# Fitting a minibinder to the loops of CbiX

A phenylalanine sits in a loop of the target, at the end of a hydrophobic run of leucine, phenylalanine and leucine. Around it are histidines, charged side chains and stretches of helix. This site belongs to the cobalamin (vitamin B12) biosynthesis protein CbiX from Moorellales, and the sequence used here may be one domain of it.

Target: MAKTAIVILGHGSRAAEANQGLYEIADIVRNRCGLPVEAAFMSHGKPDLTTAIDRVIVSGAEKVVVVPLFLFSGIHVKKDIPEVLKKEQERLGNKARLIYAQSLGADPRIAEIVIDRIKEVS

Starting binder: NEEENLSPEEKRLIIEDQKSAMKFELDDFLDELMEQGKITKKEYEKRMKEFEEEFKEVAKENNVKKVRLFQFLLYAFMIILGLLLNQ

Predicted starting complex, target first:
Amino acid sequence: MAKTAIVILGHGSRAAEANQGLYEIADIVRNRCGLPVEAAFMSHGKPDLTTAIDRVIVSGAEKVVVVPLFLFSGIHVKKDIPEVLKKEQERLGNKARLIYAQSLGADPRIAEIVIDRIKEVS
Amino acid sequence: NEEENLSPEEKRLIIEDQKSAMKFELDDFLDELMEQGKITKKEYEKRMKEFEEEFKEVAKENNVKKVRLFQFLLYAFMIILGLLLNQ
Repeated sequence: MAKTAIVILGHGSRAAEANQGLYEIADIVRNRCGLPVEAAFMSHGKPDLTTAIDRVIVSGAEKVVVVPLFLFSGIHVKKDIPEVLKKEQERLGNKARLIYAQSLGADPRIAEIVIDRIKEVS
Repeated sequence: NEEENLSPEEKRLIIEDQKSAMKFELDDFLDELMEQGKITKKEYEKRMKEFEEEFKEVAKENNVKKVRLFQFLLYAFMIILGLLLNQ
């Protein structure tokens, strides 16, 4: 059975407090699924995507599932991120397999969260 | 509270990061609609230009909380519209 790790990818911010939510989501997923989970950031947070992938592989992962924690699936999710992952997969060769999950999408569960937030200020 | 301790330059950088995050999601939302045939490329470009103009107005006071509210409202709008269009 392949050792699987998860990398949850967010946008990032130079404001460290803004990045805290991604770390908290990673903790929740880790506790629920029982797998290694690392947060990663596109631009302004640590670690970046390739660093997070390399970390889990060094720790023994043979399969890395990258989850783009974004609302929609357009040019960035469908092209930009996969191109980064393609280059990283080429660099890794057969050391590990990178799997790219779907983004969140316009899920009703997310809409319920939005509604709750609106009610809190109404 | 956190905004109270930020220099004007720190606020500008945070607001720049917020804009980049909003553009990331808006680009993908509009691209998804265009791929579904629900908007044209011209409509895509018009809405990106409208975002730039509106963001400039919202961001002119260098107020992180005001930009965070704008971001929330934009994301909420896209989520709800996306669900309505998938019916």

The 87-residue minibinder meets the site mainly through its first and third helices. Each design mutates the best binder so far, the incumbent, and is compared with it. All structures and outcomes are computed rather than measured, so real binding may differ.

## N1S

Within the binder, N1S leaves predicted affinity about the same. Neither asparagine nor serine makes steady contact with the target from the tip of the opening loop. A distant contact, binder Ile79 against target Ile110, drops out at no evident cost. The starting design remains the incumbent.

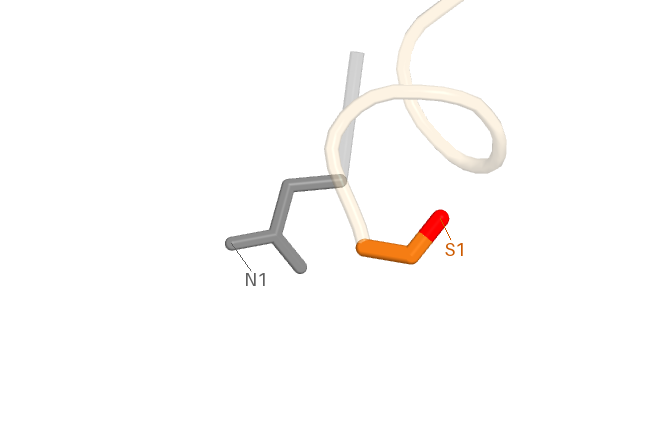
N1S, with no target residue close enough to draw; close-ups show old side chains in gray, new ones in orange and target residues in blue. Only one of the repeated predictions is pictured each time, with dashes for its possible hydrogen bonds; only those that persist from model to model count as bonds in the text.

## E35K

With E35K, predicted affinity falls below the incumbent's. Glu35, on the binder's first helix, forms a salt bridge with target Lys78, whereas lysine finds no steady partner. Replacing an attraction with a like charge is the probable cause. Binder Ile79 also loses target Ile110, but that was harmless with N1S. The mutation is dropped.

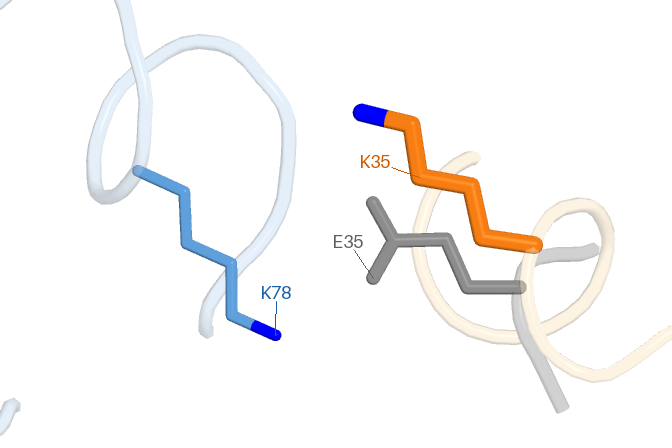
E35K beside target Lys78.

## E25Y/D31Q

Bearing E25Y/D31Q, the binder is predicted to bind far less strongly, and it has no reliable pose. In the incumbent, binder Glu25 lies against target Phe70 and Leu71 and hydrogen bonds to the backbone of Leu71 and Phe72. Binder Asp31 bonds to the backbone of target Ile75. Carboxylates suit exposed backbone NH groups, and losing either could be responsible. Neither mutation is kept.

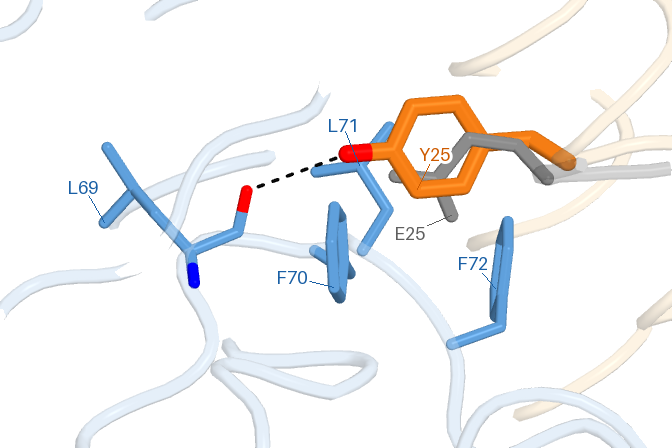
E25Y near target Leu69, Phe70, Leu71 and Phe72.

## E16W/D28Q

E16W/D28Q is a large predicted regression, with no dependable placement on the target. Binder Glu16 normally pairs with target Arg14. Binder Asp28 hydrogen bonds to the target backbone from Gly74 through Val77, where a loop turns into a helix.

A short, negative side chain is a classic cap for the start of a helix, and the longer, neutral glutamine may fit poorly. Tryptophan also removes a salt bridge, however, so the blame cannot be assigned. The incumbent stays.

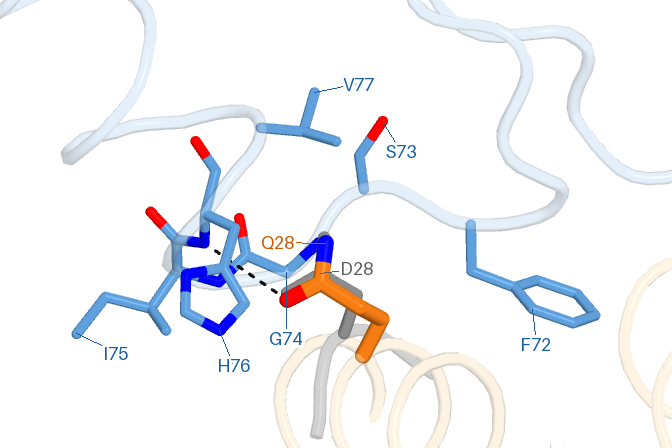
D28Q beside the target stretch from Phe72 to Val77.

## D17Q/A21H

The call for D17Q/A21H is that predicted binding is sharply down, leaving the pose uncertain. Binder Asp17 holds target Arg14 through both a salt bridge and a backbone hydrogen bond, while binder Ala21 rests against target His11. Glutamine gives up the charge and histidine brings a ring close to another ring. Either might disturb this target loop, and both are discarded.

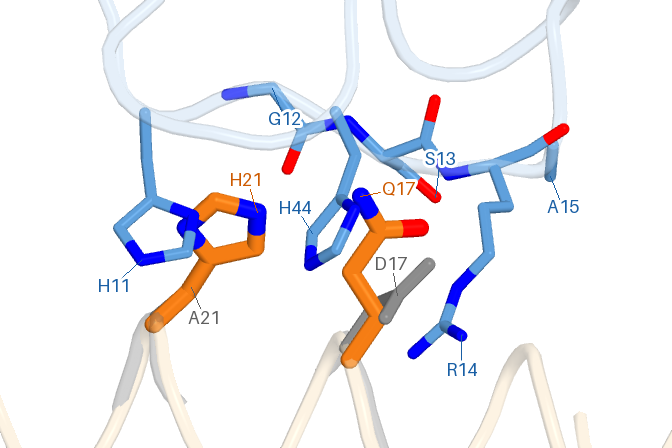
D17Q/A21H laid onto the earlier pose, near target His11, Ser13, Arg14 and His44.

## E35L

On its own, E35L greatly decreases predicted affinity, and no convincing complex emerges. Leucine cannot form the salt bridge with target Lys78. Together with E35K, this suggests that binder position 35 needs its negative charge, although the contacts do not explain why leucine fares worse than lysine. Glu35 stays.

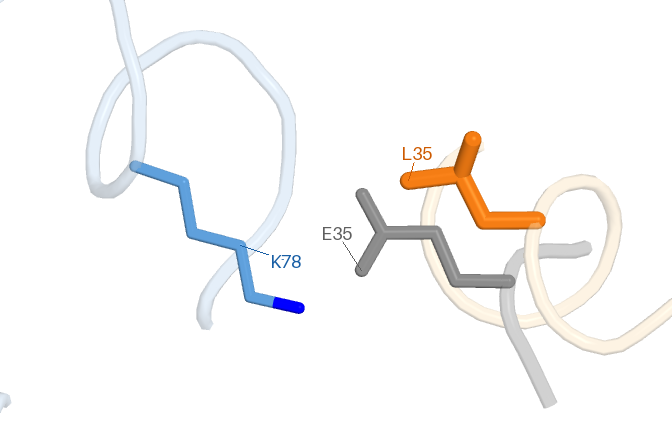
E35L next to target Lys78.

## E2P/E3D

With E2P/E3D, the incumbent's predicted affinity is essentially retained. Binder Glu2 lies against target Glu17, an apparently awkward meeting of like charges that proline removes. Binder position 3 has no steady contact before or after. Repulsion in an end loop may cost little because the chain can move aside. The pair is not adopted.

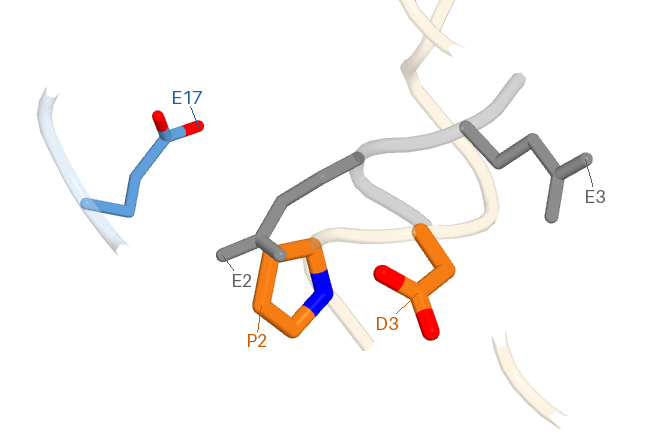
E2P/E3D with target Glu17.

## E2Y/D17T

Carrying E2Y/D17T, the binder is expected to bind much more weakly, and its position becomes unresolved. Tyrosine replaces the glutamate near target Glu17, while threonine removes the charge that pairs with target Arg14. Since binder position 2 has just tolerated proline, D17T is the likelier culprit, though it is not tested alone. The incumbent holds.

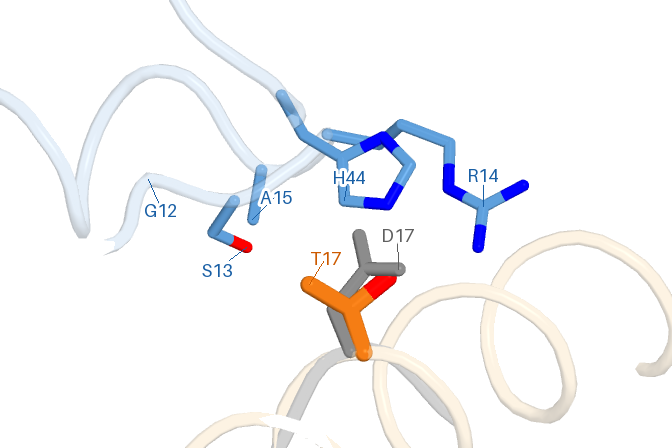
D17T laid onto the earlier pose, beside target Ser13, Arg14, Ala15 and His44.

## I79L

I79L is a predicted step back from the incumbent. Ile79, on the binder's third helix, nestles against target Leu71, Ile110 and Ala111. Leucine keeps Ile110 and Ala111 but trades Leu71 for target Phe72 and Ala106. Elsewhere, binder Lys65 and Leu69 reach target Val121, and binder Leu73 meets target Ile118.

The added contacts do not make a better design. Isoleucine and leucine differ only in branching, so the shape that reaches Leu71 probably matters, and isoleucine stays.

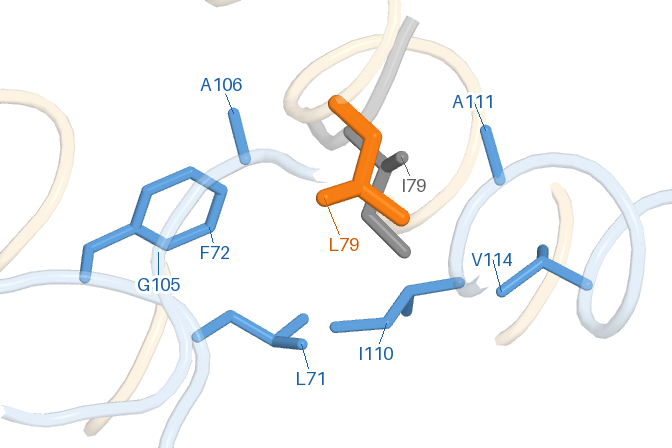
I79L among target Leu71, Phe72, Ala106, Ile110 and Ala111.

## F24L

For F24L, predicted binding is steeply down, with no trustworthy pose. Phe24, on the binder's first helix, sits among target His11, Phe70, His76 and Val77, bridging separate parts of the site. Leucine is hydrophobic too, but it is smaller and lacks a flat ring. This aromatic cluster seems to need more than a generic greasy side chain, so Phe24 is retained.

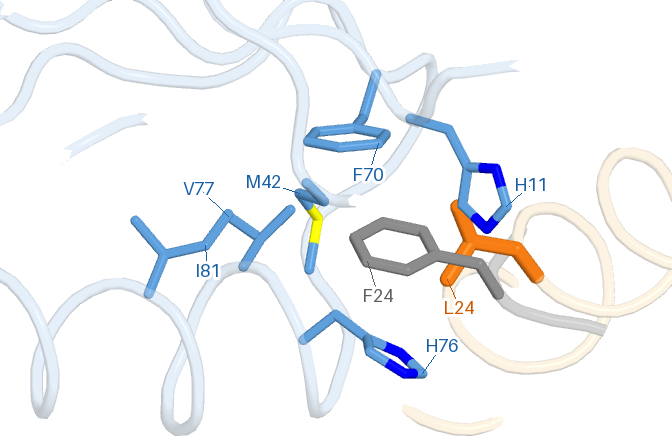
F24L surrounded by target His11, Phe70, His76 and Val77.

## A21S/D27S

The A21S/D27S changes decrease predicted affinity. At binder position 21, serine only grazes target His11, where alanine sat against it. At position 27, serine preserves aspartate's hydrogen bond to target His76 but loses the accompanying packing. A looser fit at either histidine could explain the decline, and the pair is set aside.

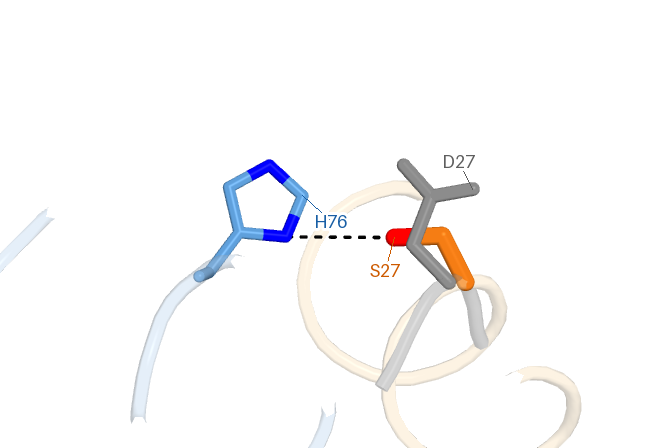
D27S facing target His76.

## D17Q/F29L

Under D17Q/F29L, predicted affinity is greatly diminished and the binder has no settled pose. Glutamine again removes the charge facing target Arg14, while leucine replaces the binder ring that lies on target Phe72. Every design that changes binder Asp17 has fallen sharply, which points toward that residue, but each carries another mutation. These two are also dropped.

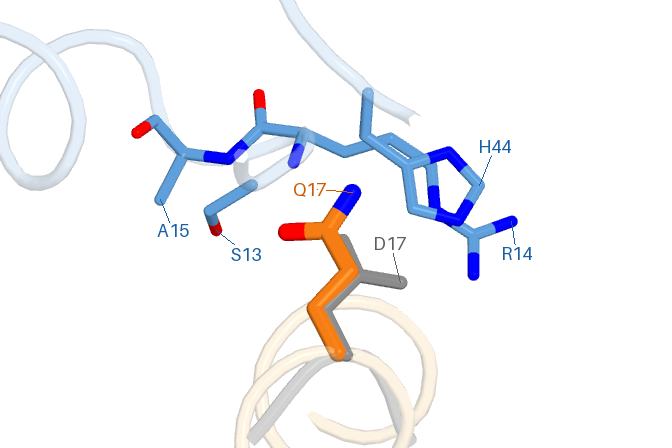
D17Q laid onto the earlier pose, with target Ser13, Arg14, Ala15 and His44.

## A21D/E35Q

With A21D/E35Q, the binder is modelled as binding far less strongly, without a credible pose. Aspartate puts a charge where binder Ala21 touches target His11. Glutamine keeps the shape of binder Glu35 but not its attraction to target Lys78. The loss fits the other position 35 results, though A21D may contribute. The incumbent is unchanged.

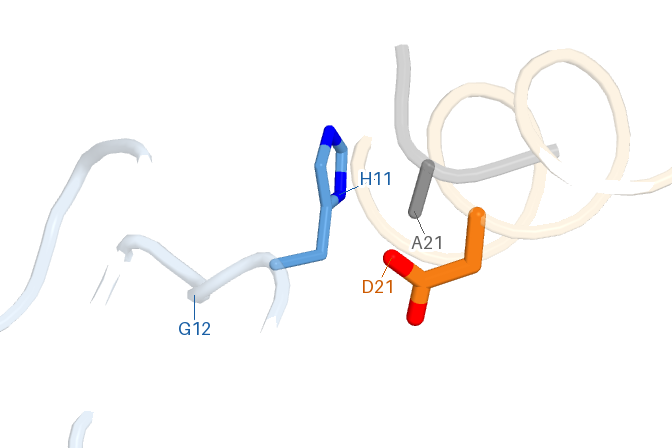
A21D beside target His11 and Gly12.

## L6K/E32M

L6K/E32M is a predicted improvement on the incumbent. Leu6, in the binder's opening loop, has no steady partner, whereas lysine forms a salt bridge with target Glu17. Binder Glu32 only brushes target Phe72 and Ser73, whereas methionine settles against the Phe72 ring. Binder Asp31 also gains packing against target Ile75, and binder Glu25 loses its bond to the target Phe72 backbone.

Both mutations make chemical sense, one matching a charge and the other covering a hydrophobic surface, but their shares cannot be separated. This design becomes the incumbent.

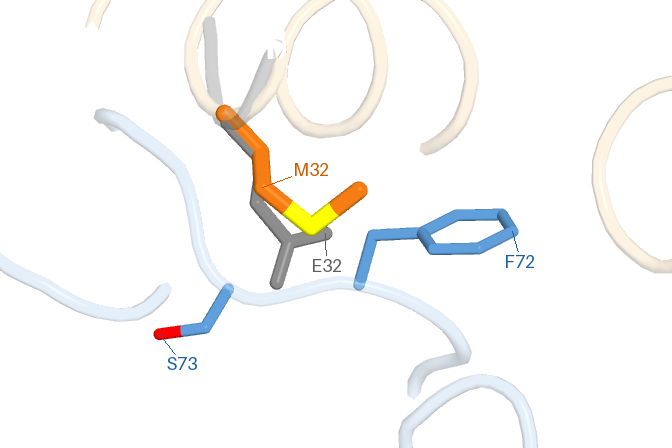
E32M with target Phe72 and Ser73.

## E2R/A21M

The call for E2R/A21M is that predicted binding is roughly flat. Binder Arg2 removes the like charge near target Glu17 but finds no steady partner. Binder Met21 touches target His11 as alanine did, and binder Glu25 regains its bond to the target Phe72 backbone. Position 21 evidently has room for a longer, flexible side chain, so size alone is unlikely to explain its earlier results. The L6K/E32M incumbent stays.

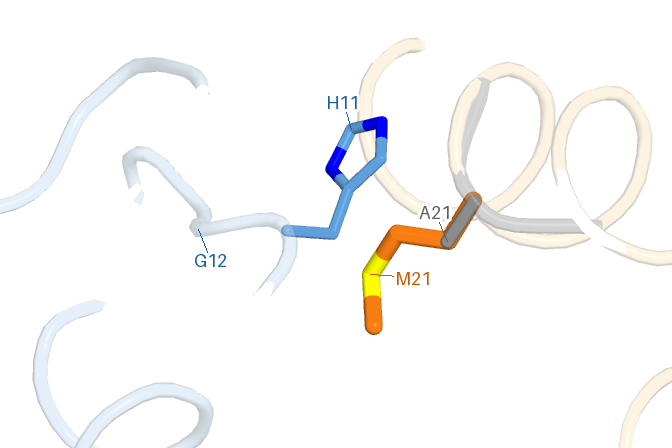
A21M beside target His11 and Gly12.

## E25R/F72I

Introducing E25R/F72I sharply decreases predicted affinity and leaves the binding arrangement unclear. Arginine reverses the charge of binder Glu25 and cannot accept a backbone hydrogen bond from target Leu71 as a carboxylate can. Isoleucine shrinks the binder's own Phe72, which lies on target Arg117 and Ile118 from the third helix. Either loss could matter, and neither mutation goes forward.

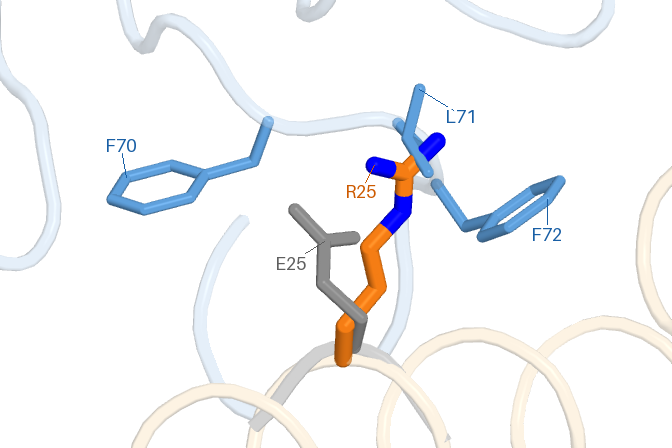
E25R laid onto the earlier pose, near target Phe70, Leu71 and Phe72.

## F29H/E35W

With F29H/E35W, predicted affinity lands far below the incumbent's, and no pose can be trusted. Histidine offers target Phe72 a more polar ring than binder Phe29 does, and tryptophan abandons the salt bridge to target Lys78. Losing binder Glu35 was costly enough alone that this says little about position 29. Both mutations are discarded.

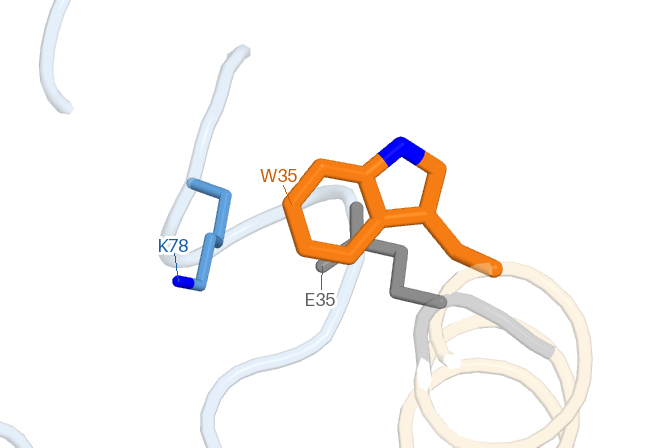
E35W next to target Lys78.

## D27E

Bearing D27E, the binder is predicted to bind more strongly. Glutamate at binder position 27 hydrogen bonds to target His76 and lies against it, just as aspartate does, so the contacts do not explain the gain. The extra methylene may let the carboxylate meet the histidine at a more comfortable angle. D27E joins the incumbent.

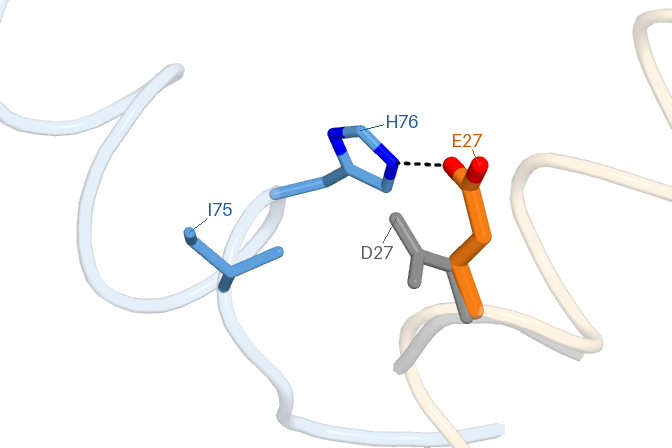
D27E beside target Ile75 and His76.

## What this target wants

The best design carries L6K/D27E/E32M. It ranks far above the start in the predictions, with a confidently modelled interface.

Final binder: NEEENKSPEEKRLIIEDQKSAMKFELEDFLDMLMEQGKITKKEYEKRMKEFEEEFKEVAKENNVKKVRLFQFLLYAFMIILGLLLNQ

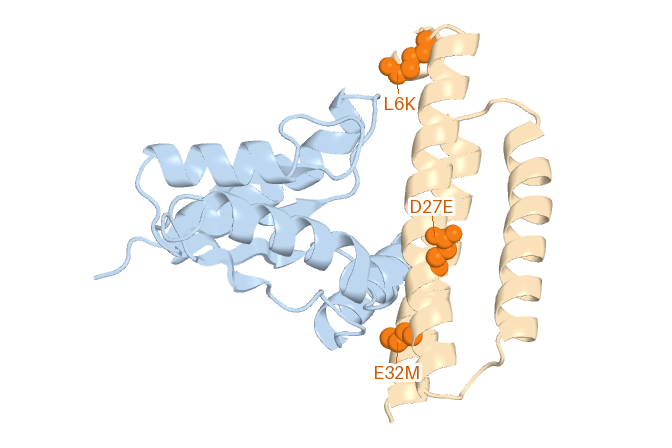
The final complex, with the target in pale blue, the binder in pale orange and the side chains that differ from the start as orange spheres.

The predictions favor a first helix rich in well-placed acids. Binder Glu35, opposite target Lys78, has the clearest support, and glutamate beats aspartate at binder position 27, against target His76. Binder Glu16 and Asp17 pair with target Arg14, while binder Glu25, Asp28 and Asp31 hold the target backbone at Leu71 and from Gly74 to Val77. These look worth preserving, although they were changed only alongside other mutations.

The predictions also favor specific hydrophobic shapes: phenylalanine at binder position 24, between target His11, Phe70 and His76, and isoleucine at position 79, against target Leu71. Binder Phe29 and Met32 cover target Phe72, and binder Phe72 covers target Arg117 and Ile118. Met32 is supported jointly with binder Lys6, which reaches target Glu17.

The binder's first few residues appear tolerant, and position 21 accepts alanine or methionine, while polar replacements there appear only in designs predicted to be weaker. The main things to avoid are neutralizing or reversing the acids that have partners on the target, and treating leucine as a safe substitute for Phe24 or Ile79.